Interviewer: How does a nanobody grip a surface that mixes arginines and lysines with hydrophobic side chains and exposed backbone? That is the problem at this site on holo-[acyl-carrier-protein] synthase from Zavarzinella.

The target sequence is: MDAVGLGTEIVECARVRAMIDEHAERFLTRVYTPDEVRYCQTRKNSTEHFAAIWAAKEAVFKALRVAGRGGAPWAQIEVEYRDDAPRVKVRGTIRQRMVEAGVGSILLTTAFSRHYATATAVALRAGAG

The starting nanobody is: QVQLVESGGGVVQTGDSLMLSCTVSGHTFNIVDMGWFRQTPRKQREFVAAIVLEDDDEIYGNSVKGRFTVSRDNAKNMVYLRMNSLKPEDTAVYFCAVAKDDDYFEINPETFDYWGQGTQVTVSS

Designer: Everything here, from the structures to whether a replacement helps, harms or preserves binding, is computed rather than measured. Numbering is sequential along each chain, not an antibody scheme. At the start, CDR2 meets the target's helix at R95, framework residues lie against the target's V99 and E100, and CDR3 reaches neighbouring strands and the C-terminal tail.

Interviewer: Does the variant with D to E at position 55 hold the target more tightly?

Designer: Seemingly not; its predicted grip loosens greatly. The binder's D55, in CDR2, forms a salt bridge with the target's R95, and with glutamate no reliable pose emerges. The charge is unchanged, so the extra length may misplace the carboxylate.

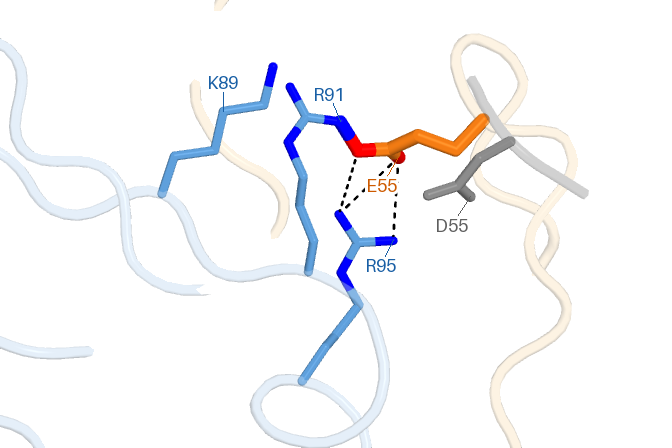
D to E at position 55 near target K89, R91 and R95, with the old side chain gray, the new one orange and target residues blue. Here and below, any dashes link polar atoms that lie close in one sampled model; a bond that most other predictions lack is treated as absent in the text.

Interviewer: Can a CDR3 variant with D to H at position 102, Y to E at 104, F to L at 105 and E to S at 110 out-bind the incumbent?

Designer: No, it is predicted to fall far short. In the incumbent, D102 pairs with the target's R82, and Y104 rests on the target's R87, V88 and K89. The variant has no dependable pose, and no single replacement can be blamed.

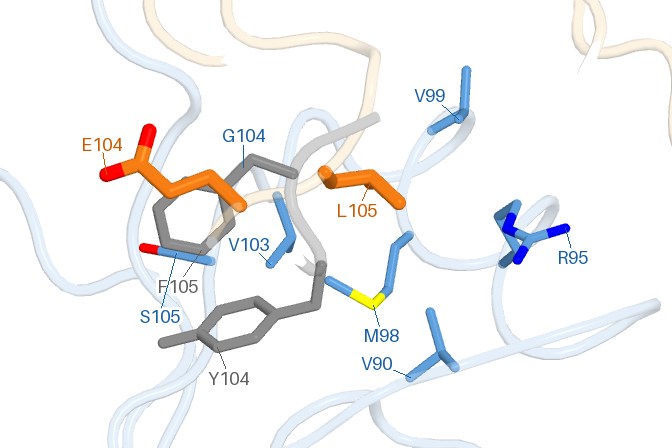
F to L at position 105 and Y to E at 104, with target V90, R95, M98 and V99.

Interviewer: State how D to K at position 55, Y to N at 104, F to Y at 105 and P to N at 109 alter the interaction.

Designer: The modelled interaction is greatly diminished, and the placement becomes uncertain. Lysine puts a positive charge where an acid paired with the target's R95, while asparagine removes the ring at binder position 104. Either could contribute.

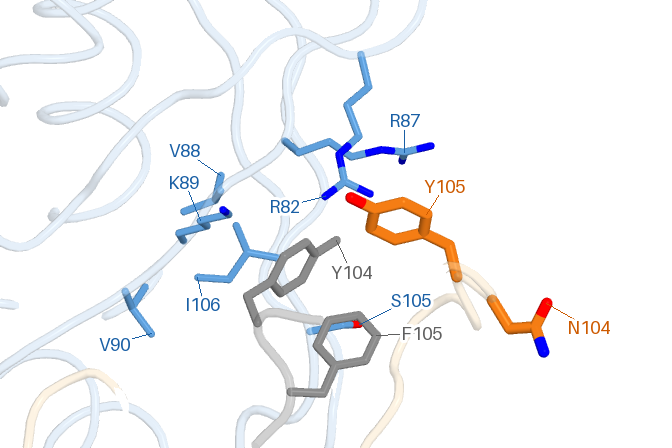
Y to N at position 104 and F to Y at 105, overlaid on the earlier pose near target R87, V88 and K89.

Interviewer: How do E to Q at position 54, F to T at 105, P to S at 109 and E to Y at 110 look for binding?

Designer: Poor; predicted binding deteriorates sharply, without a settled pose. The binder's E54 bridges to the target's R91 and R95, which neutral glutamine cannot do. The other original residues only graze the target, though they may shape CDR3.

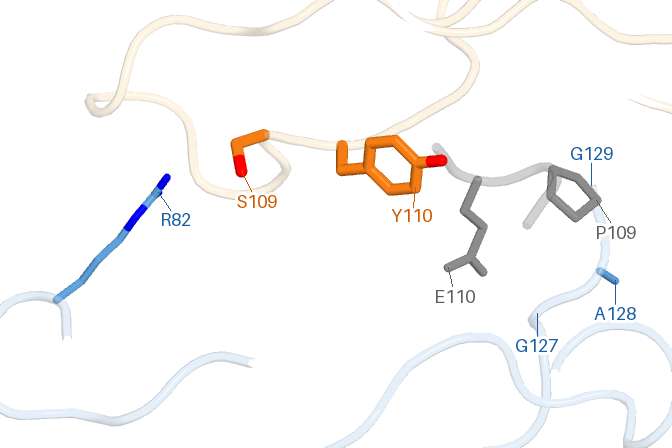
E to Y at position 110 and P to S at 109, overlaid on the earlier pose near target G127, A128 and G129.

Interviewer: Is the effect of N to G at position 108 on affinity positive, negative or null?

Designer: Negative, by prediction. The binder's N108 lies against the target's G104 and A126, and the glycine variant cannot be placed with confidence. Removing the side chain probably costs packing and loosens the loop.

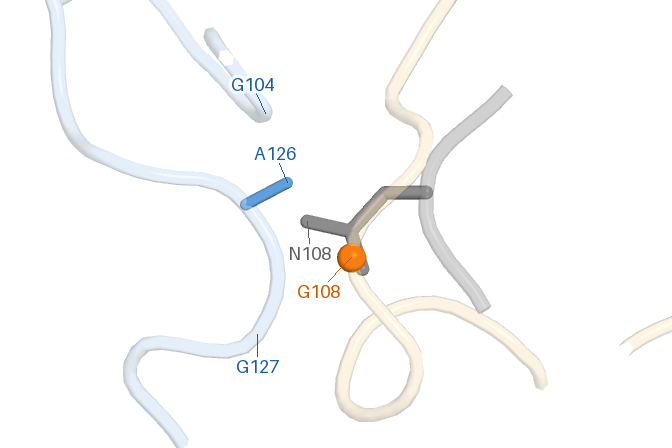
N to G at position 108, with target G104, A126 and G127.

Interviewer: What is the expected outcome of D to E at position 57, D to N at 102, Y to R at 104 and E to P at 110?

Designer: Probably much diminished binding. The incumbent's D57 and D102 pair with the target's R95 and R82, respectively. This variant lengthens one acid, neutralizes the other and adds arginine toward a basic strand. No clear pose remains to separate those effects.

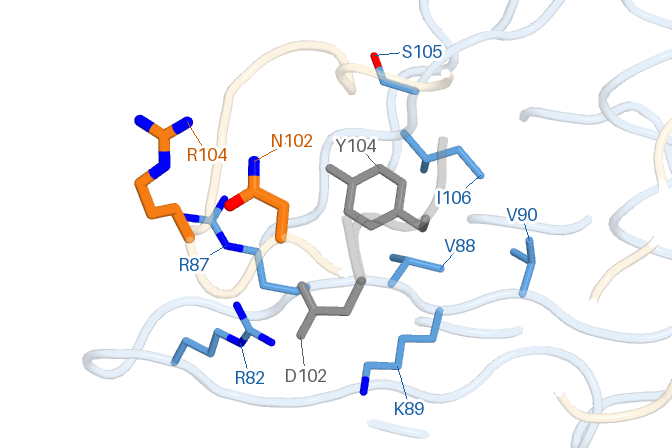
Y to R at position 104 and D to N at 102, overlaid on the earlier pose near target R82, R87 and K89.

Interviewer: Does E to F at position 54 give a tighter hold?

Designer: Seemingly not; the modelled hold is far looser and the pose doubtful. Phenylalanine can stack on arginine, but apparently that cannot replace the glutamate's salt bridges to the target's R91 and R95.

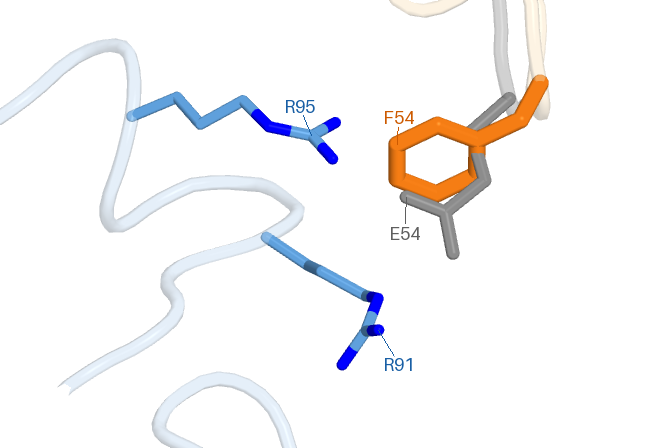
E to F at position 54, overlaid on the earlier pose beside target R91 and R95.

Interviewer: Can D to N at position 55, Y to L at 104, F to I at 105 and E to D at 106 beat the incumbent?

Designer: No, the prediction falls far short and offers no firm pose. The binder loses an acid facing the target's R95 and both aromatic rings at the tip of CDR3, so there are several suspects.

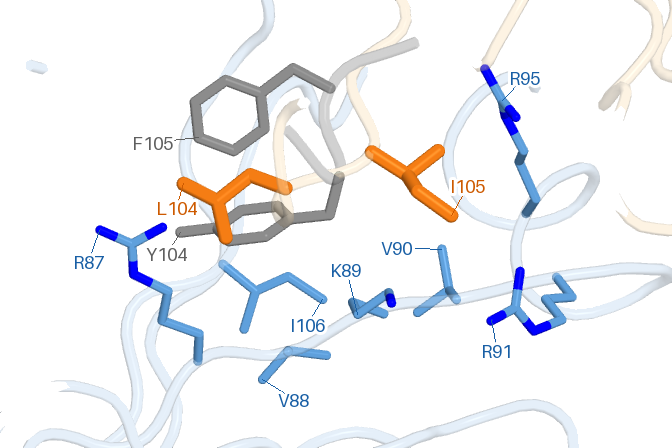
Y to L at position 104 and F to I at 105, with target R87, V88, K89 and V90.

Interviewer: State how Y to F at position 104, E to P at 106, P to D at 109 and E to R at 110 alter the interaction.

Designer: It is greatly diminished in the prediction, with no trustworthy pose. Phenylalanine keeps the ring that lay on the target's strand, but lacks the hydroxyl. Moving a proline and rearranging charges could also reshape CDR3.

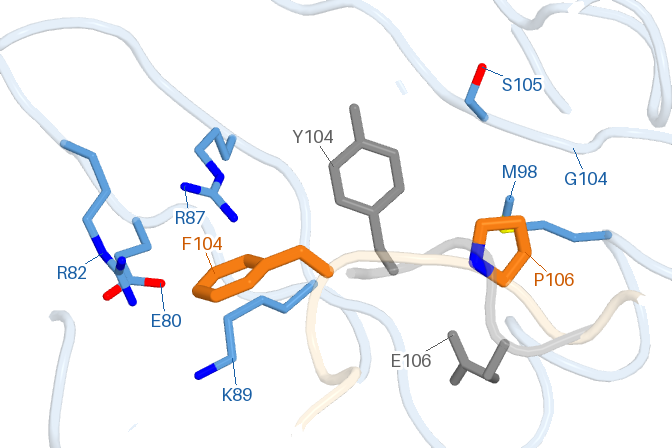
Y to F at position 104 and E to P at 106, with target E80, R87, K89 and G104.

Interviewer: How do D to R at position 33, M to L at 34, E to N at 106 and P to T at 109 look?

Designer: Promising: predicted binding improves greatly, and this becomes the incumbent. The binder's E106 had no steady contact, whereas N106 hydrogen-bonds to the backbone of the target's G104. Where proline skimmed the tail, T109 sits against the target's G129. The binder's F105 gains contact with the target's M98, although its N108 leaves the target's G104. Positions 33 and 34, in CDR1, make no steady contact before or after. Credit belongs to the set as a whole.

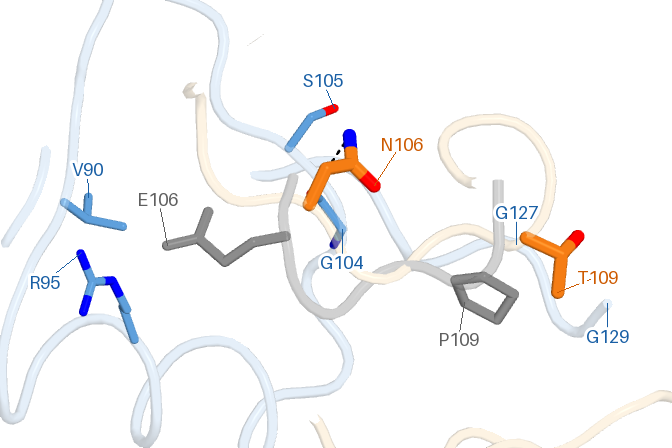
E to N at position 106 and P to T at 109, with target G104, S105, G127 and G129.

Interviewer: Is the effect of D to Q at position 57 positive, negative or null?

Designer: Essentially null for computed affinity, so the aspartate stays. Glutamine gives up the salt bridge to the target's R95, but hydrogen-bonds to that arginine and the backbone of the target's G92, nestling against both. The exchange seems about even.

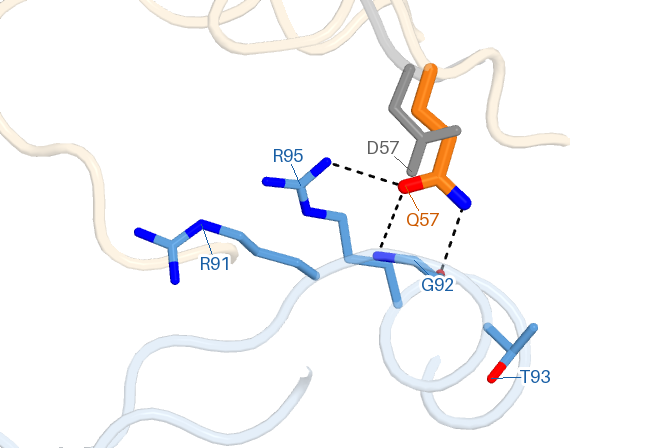
D to Q at position 57, with target R91, G92 and R95.

Interviewer: What outcome is expected from D to P at position 103?

Designer: Probably improved binding, and proline is carried forward. The incumbent's D103 forms a salt bridge with the target's K89; proline leans against that lysine instead. An exposed ion pair may be worth little in water, while proline may steady CDR3.

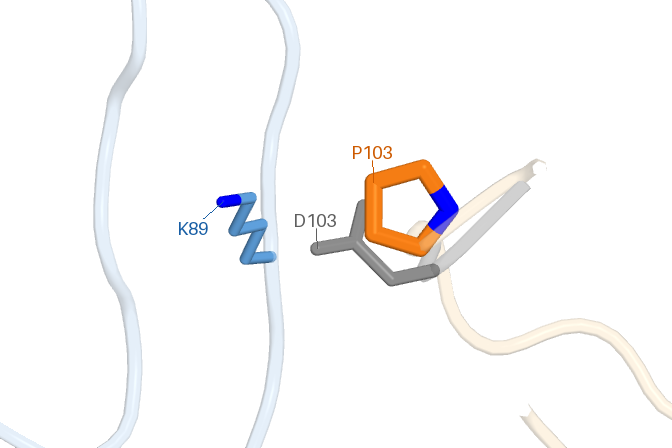
D to P at position 103, beside target K89.

Interviewer: Does Y to D at position 104 tighten the hold?

Designer: Seemingly not; the predicted grip loosens greatly. In the incumbent, the tyrosine hydrogen-bonds to the target's E80 and covers its R87, V88 and K89. Aspartate gains a salt bridge to R87, but loses that packing and brings negative charge close to E80, apparently a poor trade.

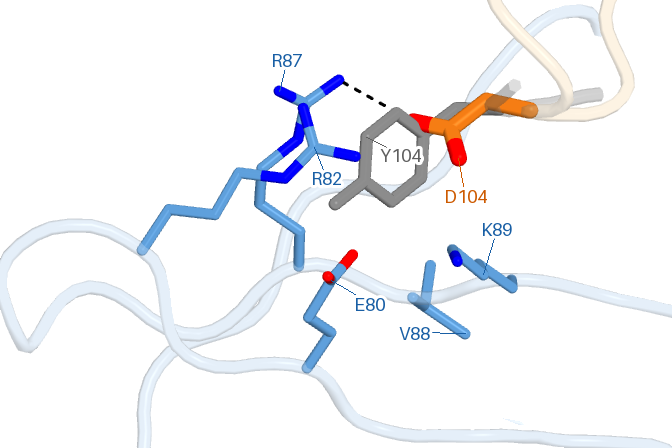
Y to D at position 104, with target E80, R87, V88 and K89.

Interviewer: Can F to L at position 105, alone, out-bind the incumbent?

Designer: No, it is predicted to fall far short. The binder's F105 is by now nestled among the target's V90, R95, M98 and V99, and with leucine no convincing pose appears. Hydrophobicity alone seems insufficient; the patch probably needs the ring's size and flatness.

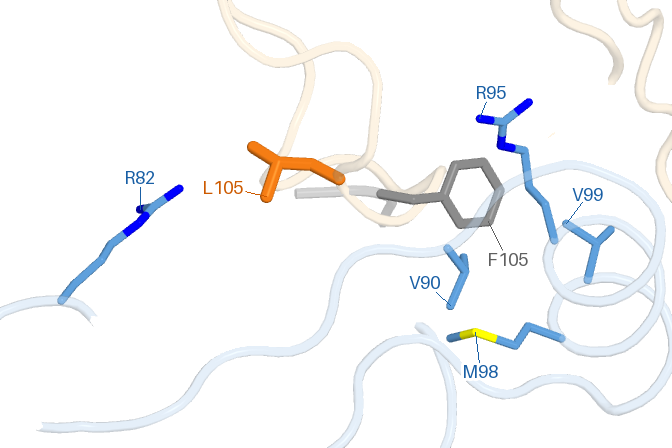
F to L at position 105, with target V90, R95, M98 and V99.

Interviewer: State how N to S at position 108 alters the interaction.

Designer: The modelled interaction is enhanced, making this the incumbent. Serine keeps asparagine's contact with the target's A126 and its hydrogen bond to the G127 backbone, and now also packs against G127. Nearby, the binder's T109 gains a backbone-to-backbone hydrogen bond with G127, and its N106 settles against the target's G104. A smaller side chain may let the chains approach, without the looseness of glycine.

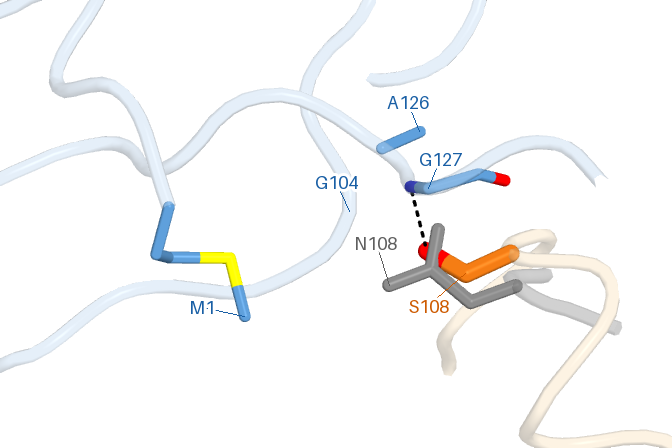
N to S at position 108, with target G104, A126 and G127.

Interviewer: How does Y to R at position 104 look?

Designer: Poor; computed binding deteriorates sharply. The new arginine touches the target's R87, like charge against like, and loses tyrosine's hold on the target's E80, V88 and K89. The binder's T109 also loses its backbone bond to the target's G127, suggesting a shifted loop.

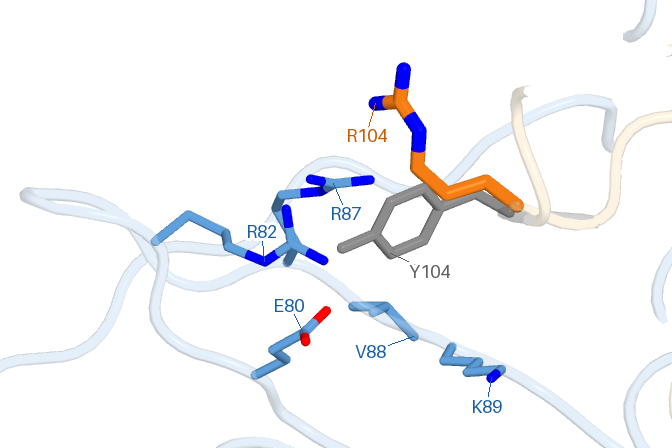
Y to R at position 104, with target E80, R87, V88 and K89.

Interviewer: Is the effect of Y to W at position 104 positive, negative or null?

Designer: Strongly negative for predicted affinity. Tryptophan still covers the target's R87, V88 and K89, but touches E80 without hydrogen-bonding to it. The binder's Q44, S108 and T109 each lose a contact with the target's tail, so the larger ring may displace the binder.

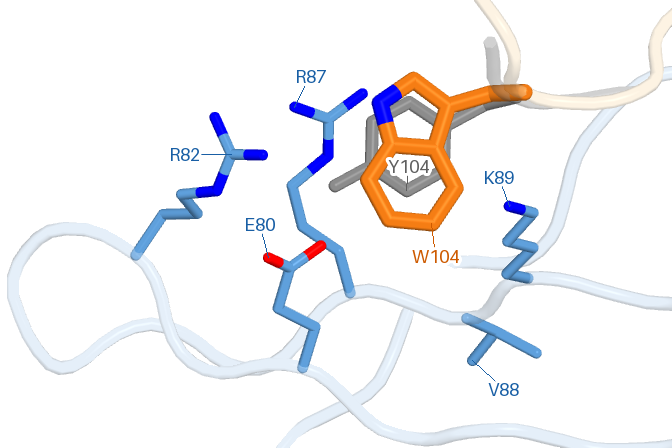
Y to W at position 104, with target E80, R87, V88 and K89.

Interviewer: Which design comes out best overall?

Designer: The one with R33, L34, P103, N106, S108 and T109. It is predicted to bind far better than the start, with a confidently modelled interface.

Its sequence is: QVQLVESGGGVVQTGDSLMLSCTVSGHTFNIVRLGWFRQTPRKQREFVAAIVLEDDDEIYGNSVKGRFTVSRDNAKNMVYLRMNSLKPEDTAVYFCAVAKDDPYFNISTETFDYWGQGTQVTVSS

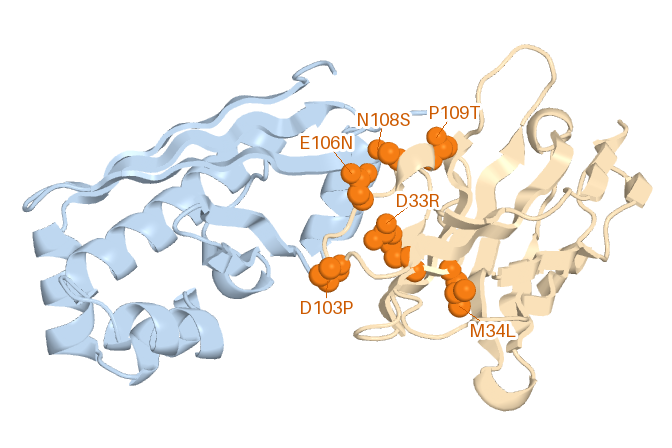
The final complex, with the target pale blue, the binder pale orange and side chains differing from the start as orange spheres.

Interviewer: So what does this target want from a binder?

Designer: The predictions favor acids in CDR2 facing the target's R91 and R95: glutamate at binder position 54 and aspartate at 55, while 57 tolerates glutamine. In CDR3, they favor proline at 103, tyrosine at 104 to cover the strand and hydrogen-bond to the target's E80, and phenylalanine at 105 for the hydrophobic patch. The binder's F47, I59 and I107 also pack around the target's V99, and its K65 pairs with the target's E100, though these go untested.

Along the target's exposed backbone, compact polar residues are favored: serine at binder position 108, with N106 and T109 supported only as part of a set. The predictions warn against an aromatic at 54, a longer acid at 55, charge or extra bulk at 104, a smaller aliphatic side chain at 105, and glycine at 108.